The starting design was a 71-residue minibinder against a DUF6978 family protein from Lactococcus lactis.

Target sequence: MPETVYFQQLLEMIKTFQETYIELPLIRNQKRCEVISKYDENEKFVLIINRKGNKNLKNLSFLINSRTHGKRMVRLDMNGAPHDNPDGELIPTPHIHIHDEKHLDGRIAIPLENVTDKELIDELYESMLFFLDYNSIEVDGINFVQGLEV

Starting binder sequence: RRVPVSEADLERLMRRALERGGEDGLELMDALHAQMLRASDDPAMRARAREIYERYRRRLEAQIEEERRAQ

Predicted starting complex, target first:
Amino acid sequence: MPETVYFQQLLEMIKTFQETYIELPLIRNQKRCEVISKYDENEKFVLIINRKGNKNLKNLSFLINSRTHGKRMVRLDMNGAPHDNPDGELIPTPHIHIHDEKHLDGRIAIPLENVTDKELIDELYESMLFFLDYNSIEVDGINFVQGLEV
Amino acid sequence: RRVPVSEADLERLMRRALERGGEDGLELMDALHAQMLRASDDPAMRARAREIYERYRRRLEAQIEEERRAQ
Repeated sequence: MPETVYFQQLLEMIKTFQETYIELPLIRNQKRCEVISKYDENEKFVLIINRKGNKNLKNLSFLINSRTHGKRMVRLDMNGAPHDNPDGELIPTPHIHIHDEKHLDGRIAIPLENVTDKELIDELYESMLFFLDYNSIEVDGINFVQGLEV
Repeated sequence: RRVPVSEADLERLMRRALERGGEDGLELMDALHAQMLRASDDPAMRARAREIYERYRRRLEAQIEEERRAQ
């Protein structure tokens, strides 16, 4: 049986990509990346950069999950529908879902402006860099490449 | 044992735990320190990790005490 692992330890442990070349997803597509803890090879994660959306060409969200523990961790929605929080408050995008106990396993969305002072807009690269840093994923030595938009 | 432990990584980990604060911050700090110790068998780096950890732990303990006195 796996030991209980604190959510915050998973969030803060330093993580690295398994590749040095990452092609960012085209509009209406997504990219899945394997990510591993730098100092604990048994801790493995999946990062998803999502631009899927039939009617929204600007759809943009980011997710990270622990593969080792089968646990959703963090989701950042840069646009899309507002989220209905359990207290009845409607939280517009951009907002973030944190899958810890304090946030009811992601049922509570937090306005992004409450998490960072950065003025993030619905833009792929800067939003990605914020999300990677938030989840302690190293970017040094990684080449992120935009595909051809059609 | 697989990857040399980076002093910059140690500082980042302790700083993030300090920013979290409170008893939760102490628990996180202790857990991250234990993880880093498991990753290194180099006595010099283990000693350096302990030095950094103790410095940040003292700072967090002081913050917790200051908050306690303010109530």

The structures and binding effects described here all came from computation, not from measurement.

The binder met the target with its N-terminal loop and first two helices. The loop lay along target K38 and Y39, and helix 1 ran past target I14 and E12, reaching D133, Y134 and S136 with its arginines. Helix 2 stretched from target Q8 and Q9 across M13 to Y39. Each candidate was made from the best design so far, the incumbent, and compared with it.

## Position 35

Q35→M, in binder helix 2, was predicted to weaken binding sharply. The glutamine had rested against target M13, but with methionine the binder could not be placed reliably. A nonpolar side chain would seem a reasonable neighbour for M13, so that contact did not explain the loss.

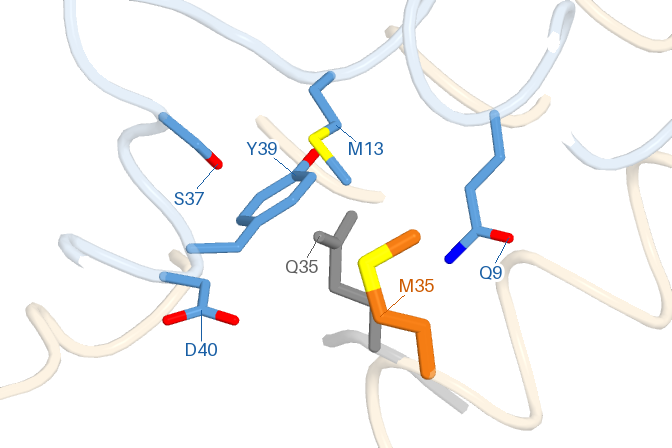
Q35→M near target M13 and Y39, with the old side chain gray, the new one orange and target residues blue. Dashes in these pictures mark polar contacts in a single prediction; the discussion ignores those that don't recur across predictions.

## Position 6

In the binder's N-terminal loop, S6→R was predicted to strengthen binding. Arginine preserved the backbone hydrogen bond to target Y39 and added a salt bridge to target E138, which probably outweighed its closeness to the positive target K38. Binder R12 also settled against target S136, and binder R16 gained a hydrogen bond to the target D133 backbone. This candidate became the incumbent.

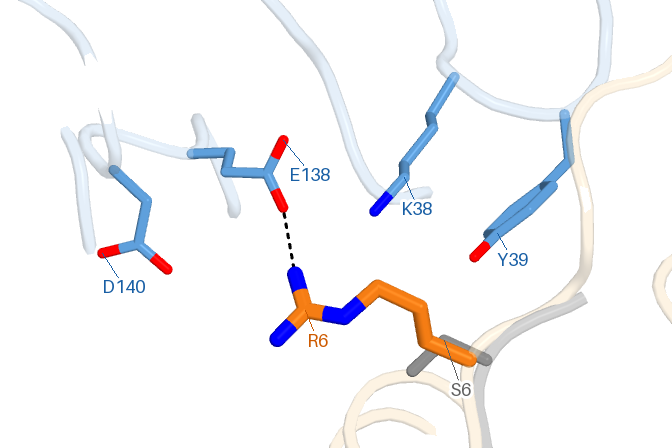
S6→R with target K38, Y39, E138 and D140.

## Position 28

Predicted binding fell steeply with L28→V in binder helix 2. Leucine had leaned on target Q8 and Q9, whereas the valine candidate had no dependable pose. Valine is shorter and branches next to the backbone, so it may have fitted that surface poorly.

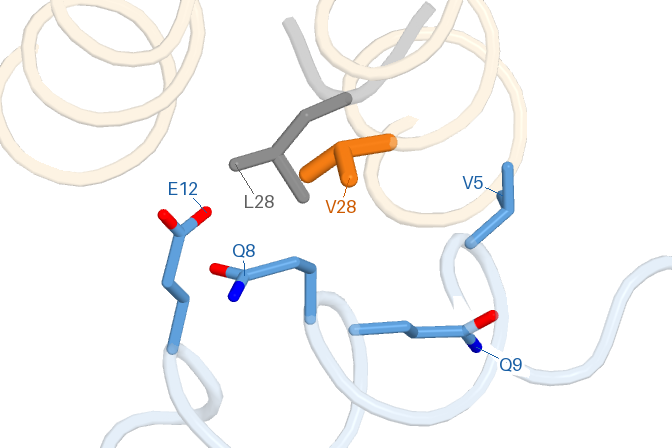
L28→V facing target V5, Q8, Q9 and E12.

## Position 16

R16→S, in binder helix 1, was predicted to weaken binding greatly. Arginine had formed a salt bridge with target E12 and hydrogen bonds to the target backbone at D133 and Y134. Serine still touched and hydrogen-bonded to E12, but lacked the charge and reach for the rest. The binder shifted, and its R12 lost hydrogen bonds to target S136 and the D133 backbone, suggesting that R16 helped hold its neighbour in place.

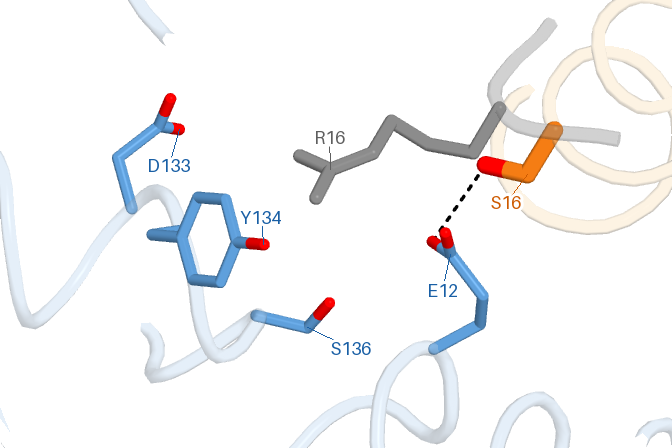
R16→S among target E12, D133, Y134 and S136.

## Positions 24 and 40

Together, D24→N in binder helix 2 and S40→T in the following loop were predicted to strengthen binding. Neither original residue had a persistent target contact, nor did the threonine. The asparagine just grazed target T4, V5 and Q8, while binder L13 gained contact with target E12. Removing a negative charge may have helped against this acidic target, but neither mutation was tested alone. Both joined R6 in the new incumbent.

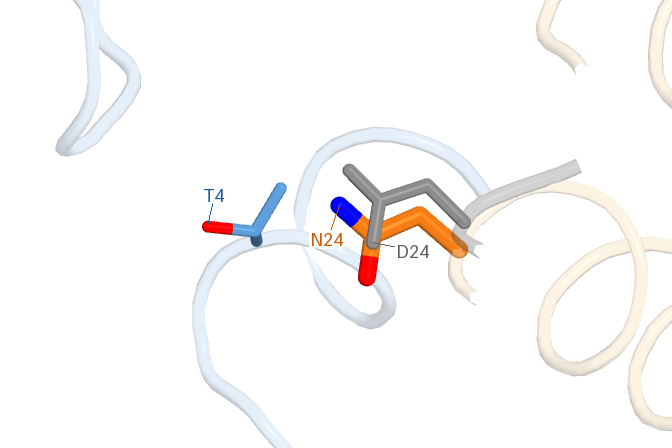
D24→N near target T4.

## Position 9

The conservative mutation D9→E, in binder helix 1, brought a large predicted loss of binding. Aspartate had nestled against target I14 and Y39, with a salt bridge to K38 and a hydrogen bond to Y39, despite the like charge of target E138 nearby. With glutamate, no trustworthy pose emerged. The charge was unchanged, so the extra methylene probably spoiled a close geometric fit.

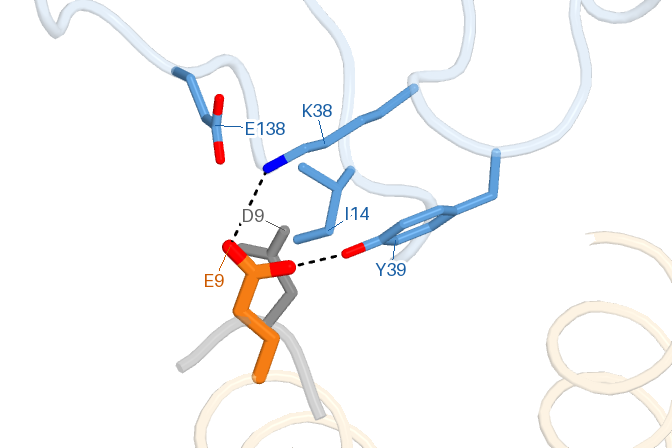
D9→E amid target I14, K38, Y39 and E138.

## Position 36

M36→R, in binder helix 2, was expected to weaken binding severely. Methionine had lain against target Y39, and the arginine candidate's placement was uncertain. A charged group was probably hard to accommodate where a nonpolar side chain had covered the tyrosine.

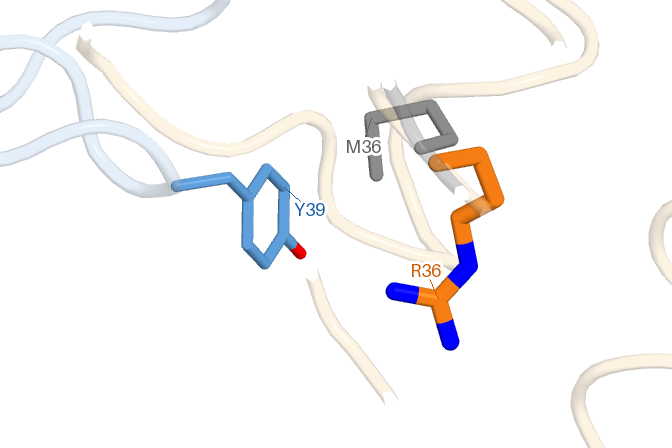
M36→R, overlaid on the incumbent's pose, beside target Y39.

## Positions 3 and 27

Pairing V3→T in the binder's N-terminal loop with E27→D in helix 2 left predicted binding about the same. Threonine, shaped much like valine, kept the contact with target K38 and also met Y39. The shorter aspartate only brushed target V5, on which glutamate had rested. Neither mutation was kept.

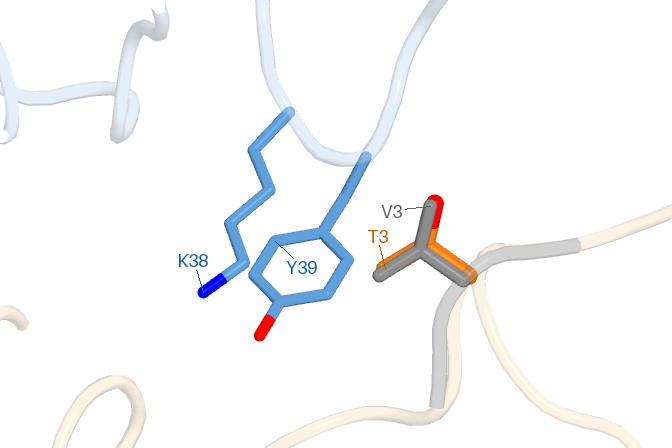
V3→T beside target K38 and Y39.

## Positions 3 and 32

V3→D in the binder's loop and L32→Y in helix 2 were together predicted to weaken binding substantially. Aspartate still touched target K38, though without a salt bridge. Leucine had sat against target Q9 and E12, but tyrosine merely skimmed these and Q8. Binder N24 and L28 gained contact with target V5, and binder Q35 with target Y39, while binder R12 lost its hold on target S136 and the D133 backbone. The bulky ring may have nudged the helices, although the blame could not be assigned to one mutation.

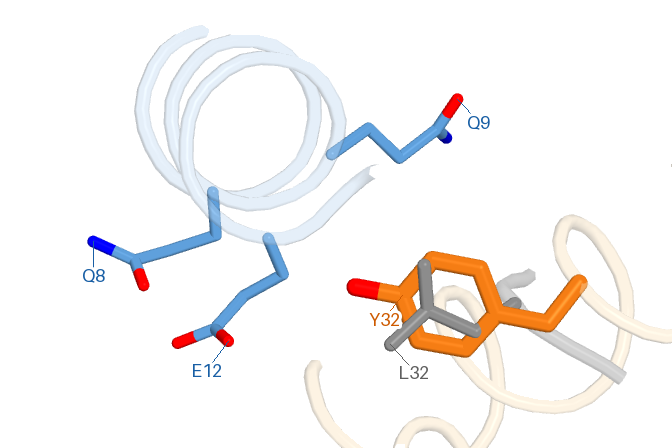
L32→Y opposite target Q8, Q9 and E12.

## Position 13

With L13→D in binder helix 1, computed binding was far weaker. Leucine had fitted against target E12 and I14, while the aspartate candidate found no convincing pose. A carboxylate there would probably have been repelled by E12 and poorly solvated beside I14.

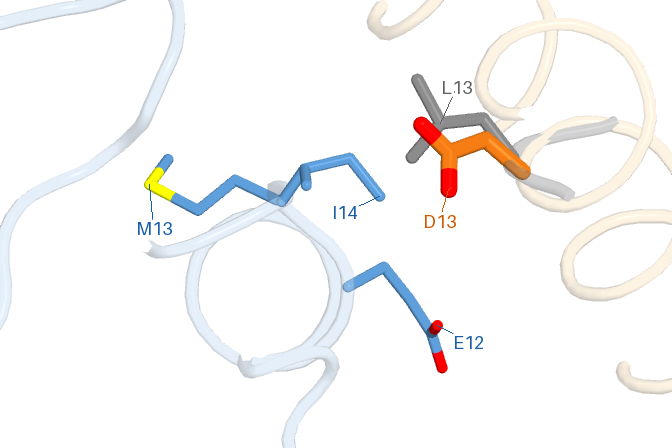
L13→D, overlaid on the incumbent's pose, near target E12, M13 and I14.

## Positions 13 and 27

L13→Q in binder helix 1 and E27→L in helix 2 made little difference to predicted binding. Glutamine stayed against target I14 and hydrogen-bonded to the target E12 backbone, so a neutral polar side chain seemed acceptable. The new leucine touched target P2 as well as V5. Binder N24 and Q35 gained contact with target V5 and M13 respectively, while binder A31 left target Q9. The incumbent stood.

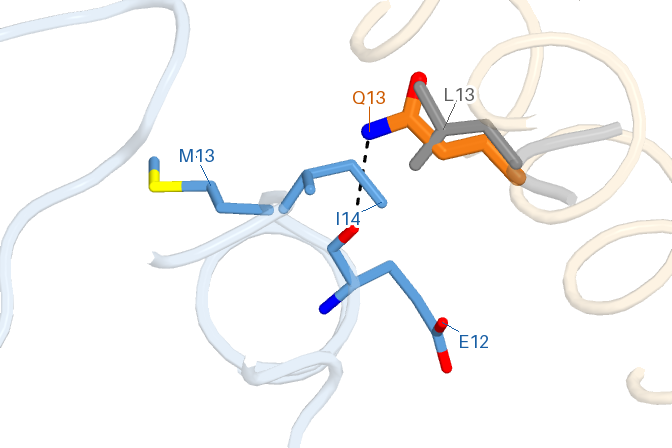
L13→Q next to target E12, M13 and I14.

## Position 9 again

D9→Q was predicted to weaken binding drastically, leaving no reliable pose. Glutamine could still form hydrogen bonds, but it was as long as glutamate and lacked the charge for the binder's salt bridge to target K38.

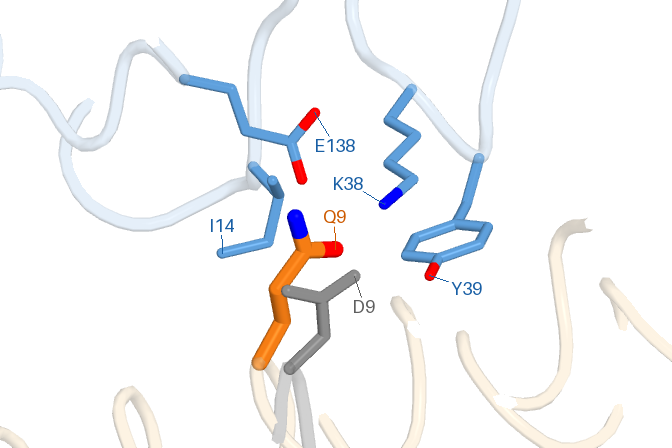
D9→Q, overlaid on the incumbent's pose, with target I14, K38, Y39 and E138.

## Positions 9 and 39

Combining D9→L in binder helix 1 with A39→W in helix 2 gave much weaker predicted binding. Both original residues had touched target Y39, and the candidate could not be positioned with any certainty. Leucine could form neither the aspartate's salt bridge nor its hydrogen bond, and tryptophan may have crowded the tyrosine. Their effects could not be separated.

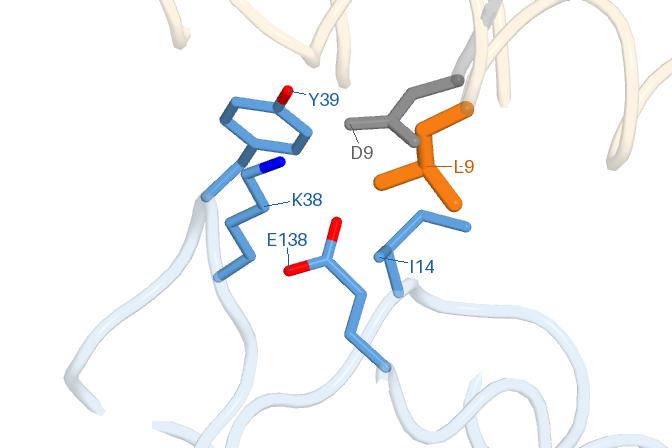
D9→L, overlaid on the incumbent's pose, among target I14, K38, Y39 and E138.

## Positions 1 and 27

Predicted binding held roughly steady with R1→I at the binder's N terminus and E27→S in helix 2. Isoleucine, like arginine, made only glancing contact with target E41, and serine kept the contact with target V5. Both positions appeared permissive, and neither mutation was adopted.

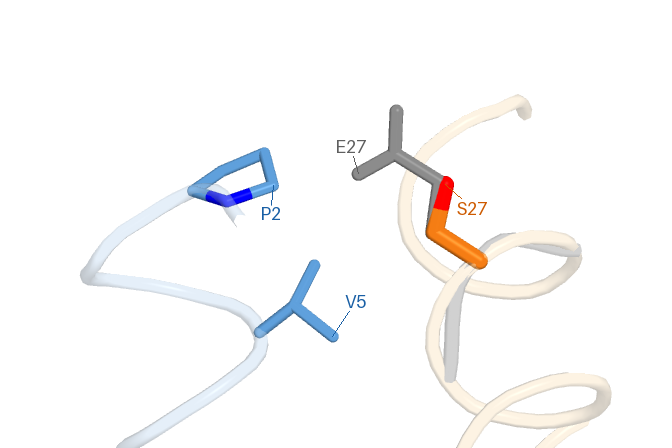
E27→S near target P2 and V5.

## Position 13 again

L13→V left modelled binding essentially unchanged. The smaller side chain gave up target E12 but stayed on I14, while binder R12 gained contact with target I14 and binder Q35 with target M13. An uncharged neighbour for I14 was apparently enough. The incumbent kept its leucine.

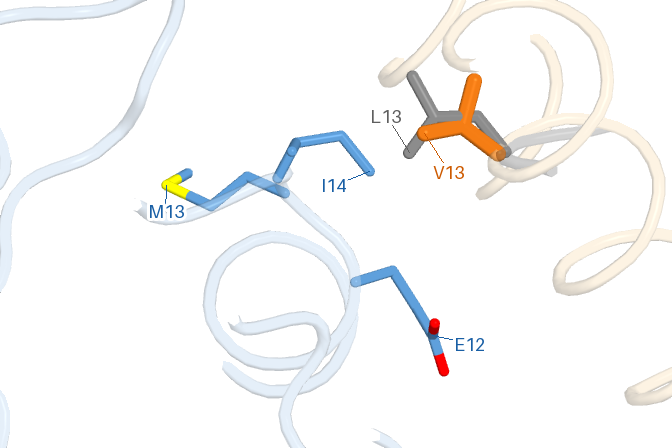
L13→V alongside target E12, M13 and I14.

## Positions 28 and 35

L28→I and Q35→T, both in binder helix 2, were predicted to weaken binding. Isoleucine kept target Q8 but traded Q9 for V5. Threonine hydrogen-bonded to target Q9, whereas glutamine had only brushed target M13 and D40. Binder N24 gained contact with target V5, and binder L13 lost target E12. Both new residues branch next to the backbone, which suits helices less well, and either could have caused the loss.

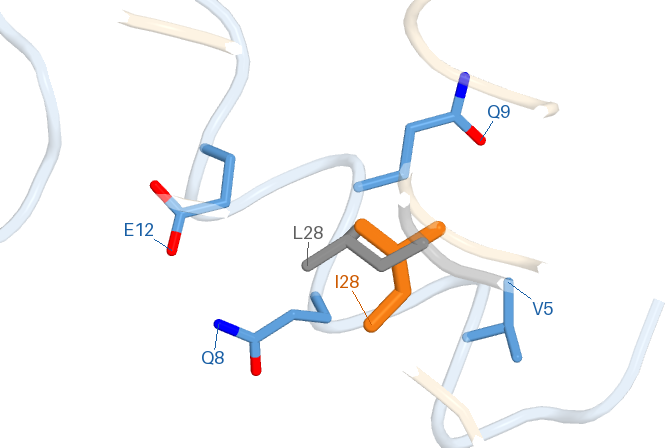
L28→I against target V5, Q8, Q9 and E12.

## The resulting design

The best design carried S6→R, D24→N and S40→T. It was predicted to bind far more strongly than the starting design, with a confidently modelled interface.

Final binder sequence: RRVPVREADLERLMRRALERGGENGLELMDALHAQMLRATDDPAMRARAREIYERYRRRLEAQIEEERRAQ

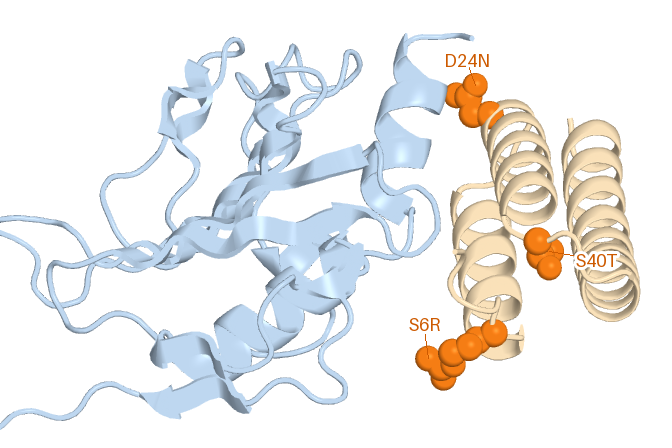
The final complex, with the target pale blue, the binder pale orange and side chains that differ from the start as orange spheres.

The predictions favored a short, acidic D9 on the binder, fitted among target I14, K38 and Y39; every candidate that replaced it fared far worse. They also favored long, positive side chains for the target's acidic groups: R6 for E138, R16 for E12 and, though it was never varied, R12 for D133. Nonpolar contacts completed the interface, with binder M36 and the small A39 on target Y39, and binder L28 and L32 along target Q8, Q9 and E12. Binder Q35 was best left alone, and N24 and T40 were favored as a pair.

Binder position 13 accepted leucine, valine or glutamine, position 27 was tolerant, and positions 1 and 3 accepted isoleucine and threonine respectively. The predictions argued against negative charge at 13, positive charge at 36 and shorter side chains at 16 or 28, and, less certainly, against large aromatics at 32 or 39.